The target was a recombinase family protein from Streptomyces.

Target sequence: MLRRAQLETVLRGVAGEKRVALYVLVGFRQDAAPRLASAQALATRRGWTVADRTFDVTGPTDPATRPQLARLLAAARRGEIHGILAASRVDISDNDREYEAMLEQIRTLGAGLALAREENVL

Starting antibody Fv, each chain numbered sequentially: VH: QVQLQQSGAELVKPGASVKLSCTPSGFTSTFIFIQWVKQRPEQGLEWIGRIHLKYEYSKYDPKFQGKATITADTSSNTAYLQLSSLTSEDTAVYYCASGGLIPELSLAMEYWGQGTTVTVSS VL: DIEMTQSPSSLGVSVGEKVTMSCKSSQNLYSGDPDYTMLAWYQQKPGQSPKLLIYWASTRASGVPDRFTGTGSGTDFTLTISSVKAEDLAVYYCQQALGDLLTFGAGTKLELK

Modelled complex:
């Protein structure tokens, strides 16, 4: 099963309200709203409930070290969200090893990741 | 009691290489990263780099590119620091360090090894 | 690289005094949430490994006495010891973790007058 299809599989197993959080990475003094709107649009189209919206301004650091993403992973561990929606892959990482490590961490928590833009469109 | 156990002191000749080890002991905690720090005699702390223990990818301060190689053995949960082409500038105490889940997400180092002294002498 | 500047380089104190030391970064350490400012403080006594005191600029690490307080935001940070004890004589380092490449300040040495 392809990793980007994981969220659909996770949400199929959820009875009732399907809860997701929106997450983007922005640069210092950049406005997160346009990128969050992209993720919101996907959630709206799919009928998923947006339980949280957040962003980091760390720059393109290892996603395992980012405080707001970490807070969402903790929420996923507690079962408060079933998935994380980003605008594109660069919100997570353009480094393949970092990206794969984060995808597996999300999967291990019983959650999924979805992108408003496909992984191969940067 | 959680500790990071480091290998013993090294006395080496210029031009040689040395490989230092760092192993968690006591109660198991989940360390995401092992980080390495250099301290020359009577001087401050210099960050060398870190390794993600599970996925075994490293990041280095550019000053240590080509000098330091950080590796891990996931089966023994041990990290290694290899220093090559040793000179007198490499004479220092080398610490490994890591945090618990929350300090790791801040990249703060709550747990420190005892340090390994490397002495490079002609 | 994010440069970290500590001042003063050394500071003479008497037991019981309140002391304050400064750490400045070349870049804002705001991560997107003021509660998660990416700055840590360490204490290192002679012959010992460093010990974490403060992370996220103001959160005390486990077991750190209340007399240690981290404050500041943006680029300017302060470590305060409200009433110095003899056991607090050490070198204090700040460290930024906003970038992927961590950096330490040069340290502030606290010694008896």
């Amino acid at each position: 099963m392809l990793r980007r299809a994981q969220l659909e599989t996770v949400l199929r197993g959820v009875a009732g309200e399907k809860r997701v959080a929106l997450y983007v990475l922005v640069g210092f003094r950049q406005d997160a709203a346009p990128r969050l709107a992209s993720a919101q649009a996907l959630a709206t189209r799919r009928g998923w409930t947006v339980a949280d919206r957040t962003f980091d301004v760390t720059g393109p650091t290892d996603p395992a070290t980012r405080p707001q993403l970490a807070r969402l992973l903790a929420a996923a561990r507690r079962g408060e969200i079933h998935g994380i929606l980003a605008a594109s892959r660069v919100d997570i990482s353009d480094n393949d090893r970092e990206y794969e490590a984060m995808l597996e961490q999300i999967r291990t928590l019983g959650a999924g990741l979805a992108l408003a833009r496909e992984e191969n469109v940067l | 009691q959680v500790q990071l156990q480091q290998s013993g002191a090294e006395l080496v000749k210029p031009g040689a290489s040395v490989k230092l080890s760092c192993t968690p002991s006591g109660f198991t905690s989940t360390f995401i990263f092992i980080q390495w720090v250099k301290q020359r005699p009577e001087q401050g702390l210099e960050w060398i780099g870190r390794i993600h223990l599970k996925y075994e990818y490293s990041k280095y301060d550019p000053k240590f590119q080509g000098k330091a190689t950080i590796t891990a053995d996931t089966s023994s949960n041990t990290a290694y620091l290899q220093l090559s082409s040793l000179t007198s500038e490499d004479t220092a105490v080398y610490y490994c360090a890591s945090g618990g889940l929350i300090p790791e997400l801040s990249l703060a180092m709550e747990y420190w090894g005892q340090g390994t002294t490397v002495t490079v002498s002609s | 690289d994010i440069e970290m500047t500590q001042s003063p380089s050394s500071l003479g104190v008497s037991v019981g005094e309140k002391v304050t030391m400064s750490c400045k970064s070349s870049q804002n350490l705001y991560s997107g949430d003021p509660d998660y400012t990416m700055l840590a403080w360490y204490q290192q006594k002679p012959g010992q490994s460093p010990k974490l005191l403060i992370y996220w600029a103001s959160t005390r690490a486990s077991g750190v006495p209340d007399r240690f307080t981290g404050t500041g935001s943006g680029t300017d940070f302060t470590l305060t010891i409200s009433s110095v004890k003899a056991e607090d004589l050490a070198v204090y380092y700040c460290q930024q973790a906003l970038g992927d490449l961590l950096t330490f300040g040069a340290g502030t040495k606290l010694e008896l007058k």

All structures and binding effects here are model predictions, and experiments might show something different.

## Step 1: CDR-H2, L1 and L3

The heavy chain took methionine in place of Tyr55 and glycine in place of Tyr57, and the light chain proline in place of Asp33 and leucine in place of Asp100. The predicted interaction lost much of its strength against the parent sequence, here the starting design, which was kept. The variant could not be placed reliably on the target. Heavy Tyr55 had rested against target Ala101 and Glu104, and heavy Tyr57 against target Asp62, Arg97 and Glu98, so losing both rings plausibly contributed.

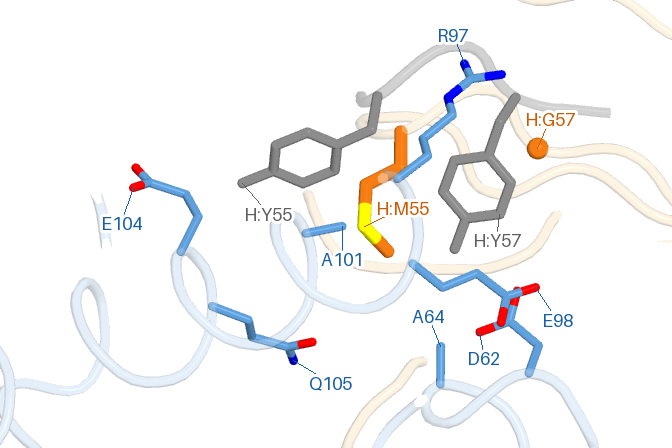
Methionine and glycine in place of heavy Tyr55 and Tyr57, with old side chains gray, new ones orange, and target residues including Asp62, Arg97 and Glu104 blue. The close-ups each come from a single predicted structure, whose polar contacts are dashed; only those that persist from model to model count as bonds in the text.

## Step 2: Branched side chains

Valine went in place of heavy Tyr57, isoleucine in place of heavy Leu105, leucine in place of light Asn28 and threonine in place of light Tyr36. Bearing these substitutions, the antibody was predicted to bind less strongly, and they were dropped. Heavy Val57 still reached target Arg97 and Glu98 but had no hydroxyl for target Asp62. Heavy Ile105 and light Leu28 made no stable contact, and light Thr36 traded packing against target Pro67 for a hydrogen bond to target Gln68.

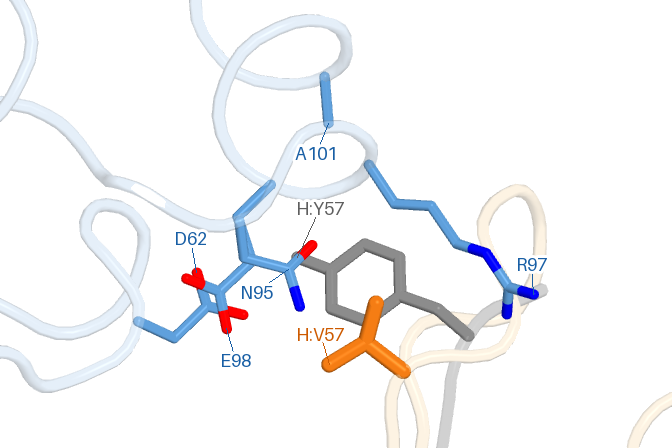
Valine in place of heavy Tyr57, beside target Asp62, Arg97 and Glu98.

## Step 3: CDR-H1, H3 and L1

The heavy chain received proline in place of Phe33, serine in place of Leu105 and glutamate in place of Leu107, with isoleucine in place of light Asn28. According to the prediction, this variant bound far worse than the parent sequence, which stayed. No dependable complex emerged. The original heavy residues had covered target Ala64, Thr65 and Ala70, a patch probably ill suited to burying a charge.

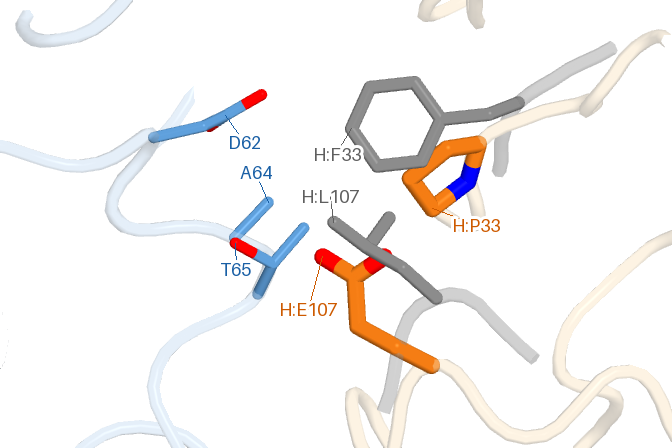
Glutamate and proline in place of heavy Leu107 and Phe33, near target Ala64 and Thr65.

## Step 4: Two light-chain aspartates

Leucine went in place of light Asp33 and tyrosine in place of light Asp100. Judged against the parent sequence, the modelled hold was looser, and neither was kept. Light Tyr100 lay against target Pro60 and Thr61 but lacked aspartate's hydrogen bond to the target Asp62 backbone. Light Leu33 exchanged a hydrogen bond to target Gln68 for one from its backbone to target Thr54. The salt bridge between heavy Lys59 and target Glu98 also disappeared.

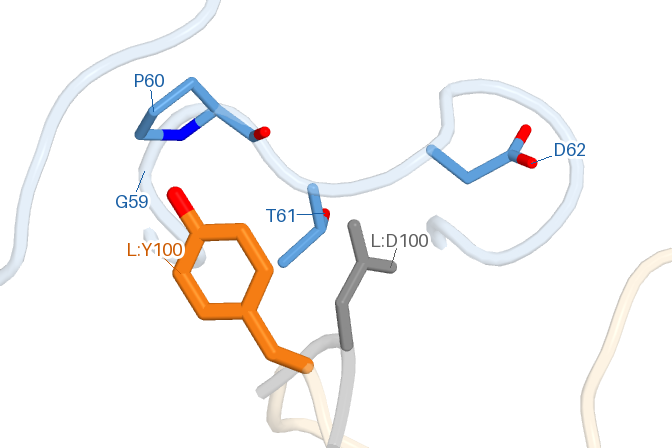
Tyrosine in place of light Asp100, beside target Pro60, Thr61 and Asp62.

## Step 5: Heavy positions 59 and 105

The likely effect of leucine in place of heavy Lys59 and threonine in place of heavy Leu105 was much weaker binding, so the parent sequence stood. The prediction offered no trustworthy arrangement. Leucine could not have reproduced lysine's salt bridge to target Glu98, and threonine offered less nonpolar surface for target Ala70, so either may have mattered.

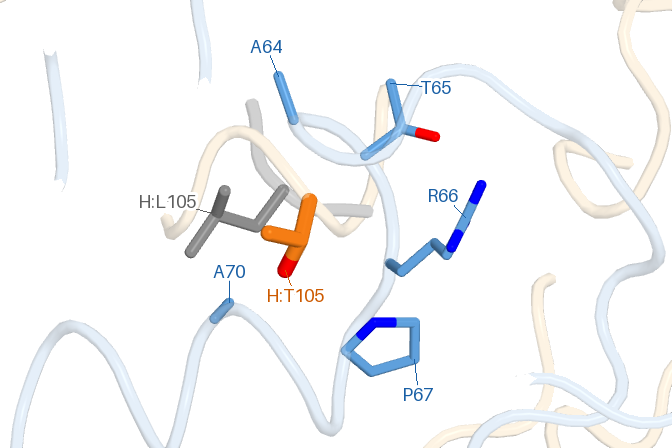
Threonine in place of heavy Leu105, overlaid on the earlier pose near target Pro67 and Ala70.

## Step 6: Glycines in and out

The heavy chain took glycine in place of Glu56, alanine in place of Gly99 and tyrosine in place of Glu104, with glycine in place of light Met38. The variant was predicted to be a looser binder and was set aside. Heavy Tyr104 found target Ala70 and Ala74, while heavy Gly56 and Ala99 made little or no contact. However, light positions 36 and 38 both let go of target Pro67, and heavy Phe33 and Tyr55 lost some packing, which perhaps outweighed the gains.

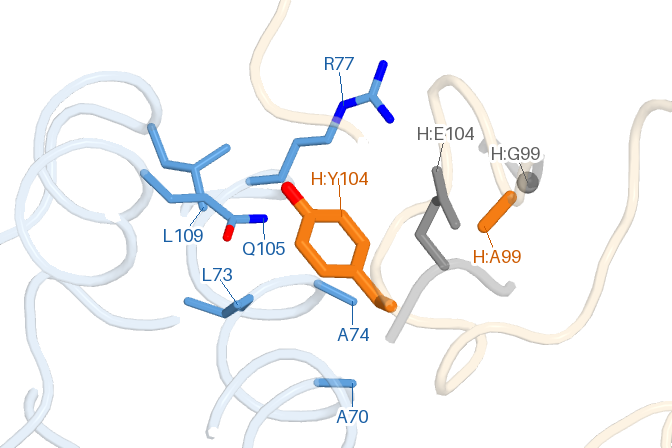
Tyrosine and alanine in place of heavy Glu104 and Gly99, with the old binder overlaid on the new pose near target Ala70, Ala74 and Arg77.

## Step 7: CDR-H1, H2 and L3

The heavy chain received valine in place of Phe33, asparagine in place of Tyr55 and glutamine in place of Lys59, with tyrosine in place of light Leu98. The computed interaction lost a great deal of strength, leaving the parent sequence unchanged. Without a credible complex, the cause remained uncertain. Two contacting rings and a charge had gone together, and light Tyr98 may have crowded target Thr58.

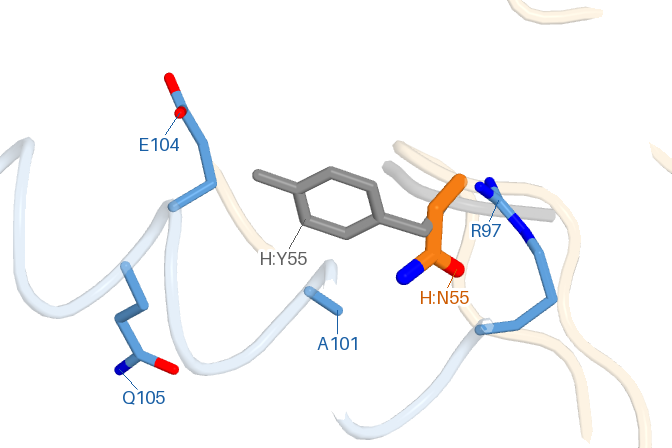
Asparagine in place of heavy Tyr55, overlaid on the earlier pose near target Ala101 and Glu104.

## Step 8: Heavy 105 and light 30

With phenylalanine in place of heavy Leu105 and leucine in place of light Tyr30, the antibody bound with about the same predicted strength, and the parent sequence was retained. The new residues only grazed target Ala70 and Val57, respectively. Light Asp33 shifted from target Gln68 to target Thr54 and Phe55, which may have offset the reduced packing.

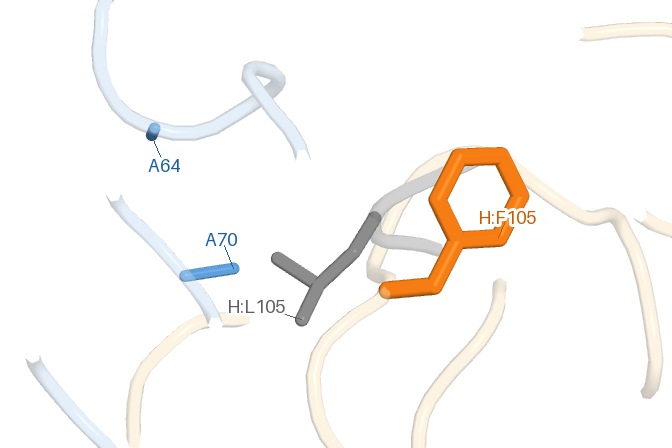
Phenylalanine in place of heavy Leu105, near target Ala64 and Ala70.

## Step 9: CDR-H2 and L3

Leucine went in place of heavy Tyr57, proline in place of heavy Lys59, isoleucine in place of light Leu98 and asparagine in place of light Asp100. The prediction had this variant binding far worse, and it was discarded. Its position on the target was unresolved. The heavy substitutions removed the groups that had bonded to target Asp62 and Glu98, and proline may also have distorted the backbone.

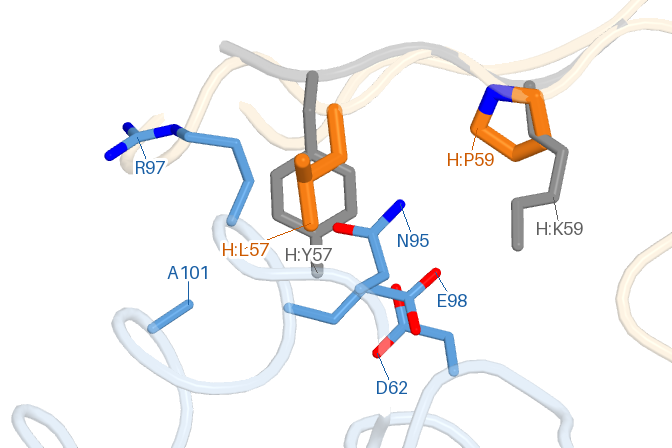
Leucine and proline in place of heavy Tyr57 and Lys59, overlaid on the earlier pose near target Asp62, Arg97 and Glu98.

## Step 10: CDR-H2, H3 and L1

The heavy chain took serine in place of Arg50 and asparagine in place of both Lys59 and Leu107, with tyrosine in place of light Asp33. The expected hold was far looser than that of the parent sequence, which remained. No reliable structure was obtained. Removing two positive charges near target Asp62 and Glu98 was one possible cause, and losing leucine's packing against target Thr65 another.

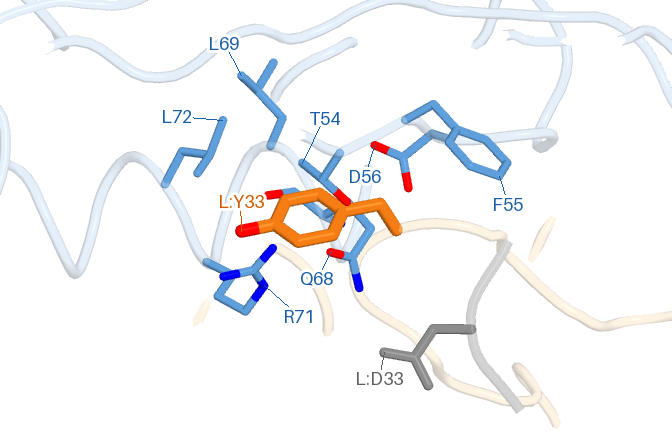
Tyrosine in place of light Asp33, overlaid on the earlier pose near target Phe55, Gln68 and Arg71.

## Step 11: Two tyrosines

Serine went in place of heavy Tyr55 and threonine in place of light Tyr36. The predicted effect was much weaker binding, and both were dropped. The rings had lain against target Ala101, Glu104 and Pro67, and without them no convincing complex formed. Light Thr36 had allowed a defined complex in step 2, so suspicion fell more on heavy Ser55, although it was not tested alone.

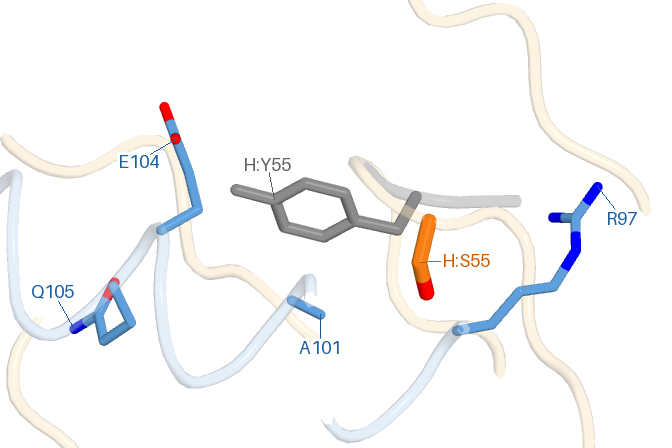
Serine in place of heavy Tyr55, near target Ala101 and Glu104.

## Step 12: Heavy 57 and three light positions

Asparagine went in place of heavy Tyr57, while the light chain took tyrosine in place of Asn28, glycine in place of Asp33 and glutamate in place of Asp100. Predicted binding was on par with the parent sequence, which was kept. Light Glu100 preserved the hydrogen bond to the target Asp62 backbone, while the other three made faint contact at most. Heavy Lys59 lost its salt bridge, but new bonds from heavy Lys54 and Tyr55 to target Glu104 may have compensated.

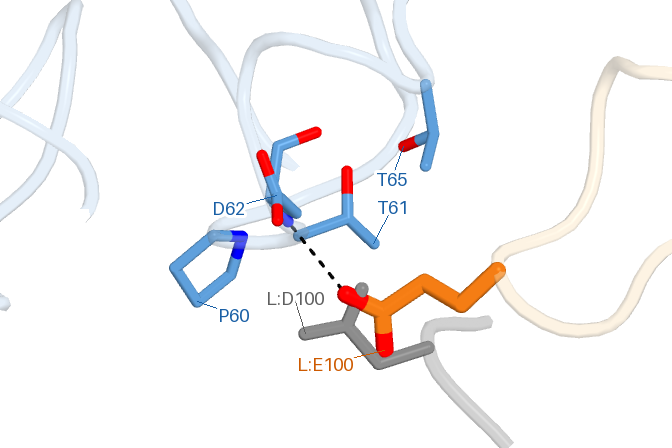
Glutamate in place of light Asp100, beside target Thr61 and Asp62.

## Step 13: Heavy 55 and three light positions

Phenylalanine went in place of heavy Tyr55, while the light chain took aspartate in place of Tyr30, phenylalanine in place of Met38 and threonine in place of Asp100. The predicted interaction gained strength, and this variant became the parent sequence.

Heavy Phe55 kept tyrosine's packing, extended it to target Glu100 and hydrogen-bonded through its backbone to target Arg97. Light Phe38 covered target Ala70 as well as Pro67. Salt bridges formed from heavy Arg50 to target Asp62 and from heavy Lys54 to target Glu104. Since light Asp30 and Thr100 only brushed the target, the phenylalanines seemed the likelier contributors, though neither was isolated.

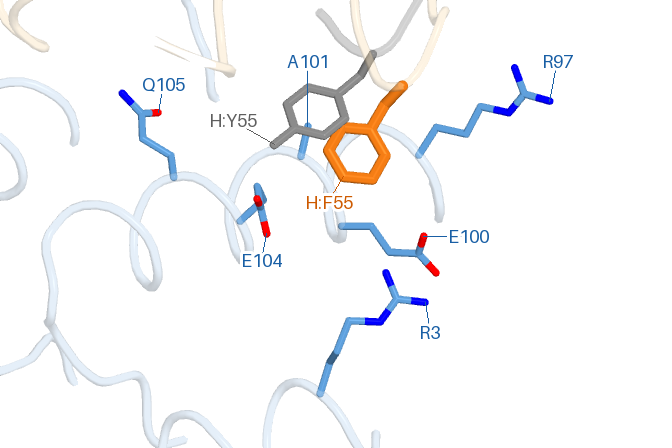
Phenylalanine in place of heavy Tyr55, among target Arg97, Glu100, Ala101 and Glu104.

## Step 14: Heavy 31 and light 100

Bearing asparagine in place of heavy Phe31 and aspartate in place of light Thr100, the antibody bound with roughly unchanged computed strength, and neither substitution was carried forward. Heavy Asn31 gave up packing against target Gln105 for contact with target Glu104 and a hydrogen bond to the target Ala101 backbone. Light Asp100 recovered its bond to the target Asp62 backbone. Losses elsewhere, including a hydrogen bond from light Ser31 to target Gln68, possibly cancelled these gains.

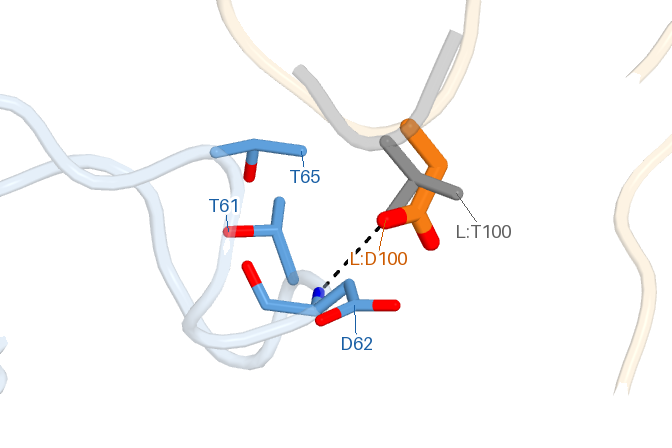
Aspartate in place of light Thr100, beside target Thr61, Asp62 and Thr65.

## Step 15: Three rings and a glycine

Histidine went in place of heavy Phe55, while the light chain took alanine in place of Tyr36, methionine in place of Phe38 and asparagine in place of Gly99. According to the prediction, binding was far worse, so the step 13 design stayed. The variant had no well-defined placement. The more polar histidine may have suited target Ala101 poorly, and the light chain had lost the rings covering target Pro67, Ala70 and Arg71.

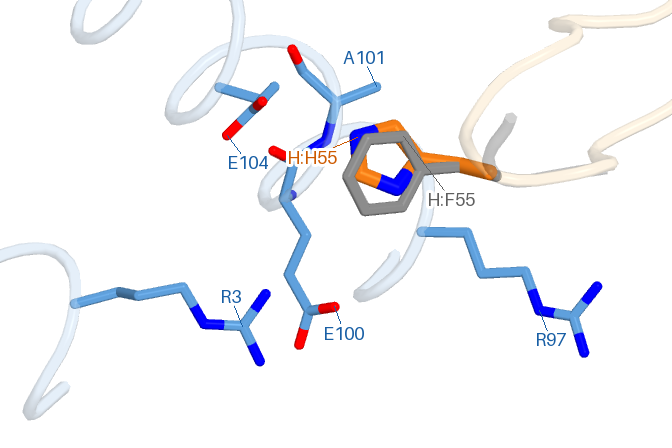
Histidine in place of heavy Phe55, overlaid on the earlier pose near target Glu100, Ala101 and Glu104.

## Step 16: Heavy 106 and light 100

Glycine went in place of heavy Ser106 and aspartate in place of light Thr100. Judged against the parent sequence, the modelled hold was firmer, and both were carried forward. Light Asp100 again met target Thr61 and bonded to the target Asp62 backbone, and light Phe38 reached target Arg66. Those contacts had also appeared in step 14, however, and heavy Gly106 merely skimmed target Ala64 as serine had, so the contacts did not explain the gain.

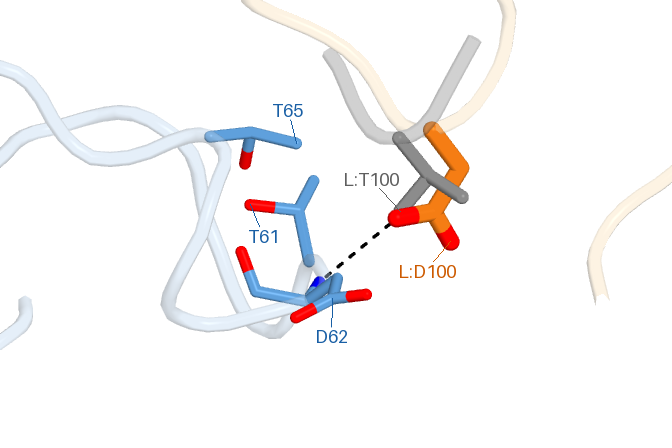
Aspartate in place of light Thr100, with target Thr61, Asp62 and Thr65.

## Step 17: Two positions on each chain

The heavy chain received asparagine in place of Phe31 and arginine in place of Glu56, and the light chain tyrosine in place of Asp30 and isoleucine in place of Leu98. The predicted effect was stronger binding, and all four were kept.

Heavy Asn31 exchanged phenylalanine's broad packing for a hydrogen bond to the target Ala101 backbone and contact with target Glu104. Heavy Arg56 and light Ile98 preserved their predecessors' contacts, light Tyr30 scarcely met the target, and light Trp56 gained target Pro67. Heavy Arg50 and Lys59 lost their salt bridges, so the contacts gave no clear explanation. Reversing the charge at heavy position 56 may have suited the glutamate-rich target helix nearby.

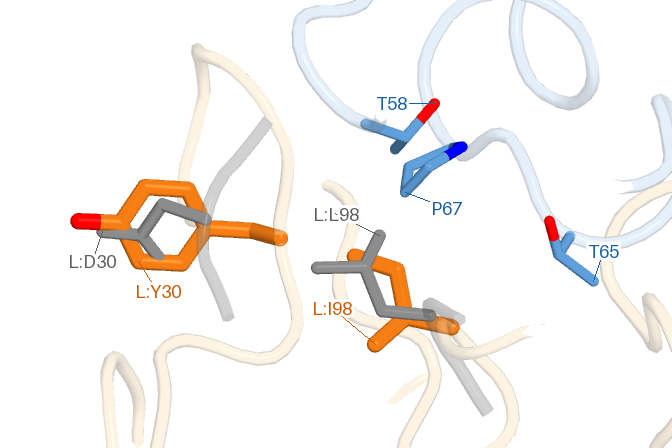
Isoleucine and tyrosine in place of light Leu98 and Asp30, near target Thr58, Thr65 and Pro67.

## The resulting design and the target's preferences

The step 17 design was the best overall, predicted to bind far better than the start. It differed at heavy Asn31, Phe55, Arg56 and Gly106, and light Phe38 and Ile98.

Final sequence: VH: QVQLQQSGAELVKPGASVKLSCTPSGFTSTNIFIQWVKQRPEQGLEWIGRIHLKFRYSKYDPKFQGKATITADTSSNTAYLQLSSLTSEDTAVYYCASGGLIPELGLAMEYWGQGTTVTVSS VL: DIEMTQSPSSLGVSVGEKVTMSCKSSQNLYSGDPDYTFLAWYQQKPGQSPKLLIYWASTRASGVPDRFTGTGSGTDFTLTISSVKAEDLAVYYCQQAIGDLLTFGAGTKLELK

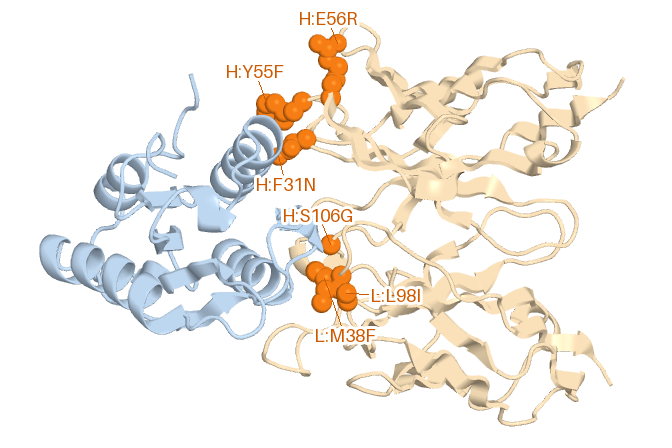
The final complex, with the target pale blue, the binder pale orange and side chains that differ from the start as orange spheres.

Because substitutions always came in groups, preferences at single positions remained inferences. Along the target helix from Arg97 to Glu104, the predictions favored phenylalanine or tyrosine at heavy 55, supported by heavy Lys54 pairing with target Glu104, heavy Asn31 bonding to the target backbone and heavy Tyr57 bridging to target Asp62. Over target Ala64 to Arg71, they favored nonpolar and aromatic cover from heavy Phe33 and Leu107 and light Tyr36, Phe38, Trp56 and Ile98. At light 100, an acidic side chain supplied a hydrogen bond to the target Asp62 backbone, although threonine was tolerated.

The predictions disfavored every variant with methionine, asparagine, serine or histidine at heavy 55, a smaller residue at heavy 33 or light 36, or a polar one at heavy 107. They also favored keeping heavy Lys59: its salt bridge was absent from the final design, yet every variant that replaced it was predicted to bind far worse.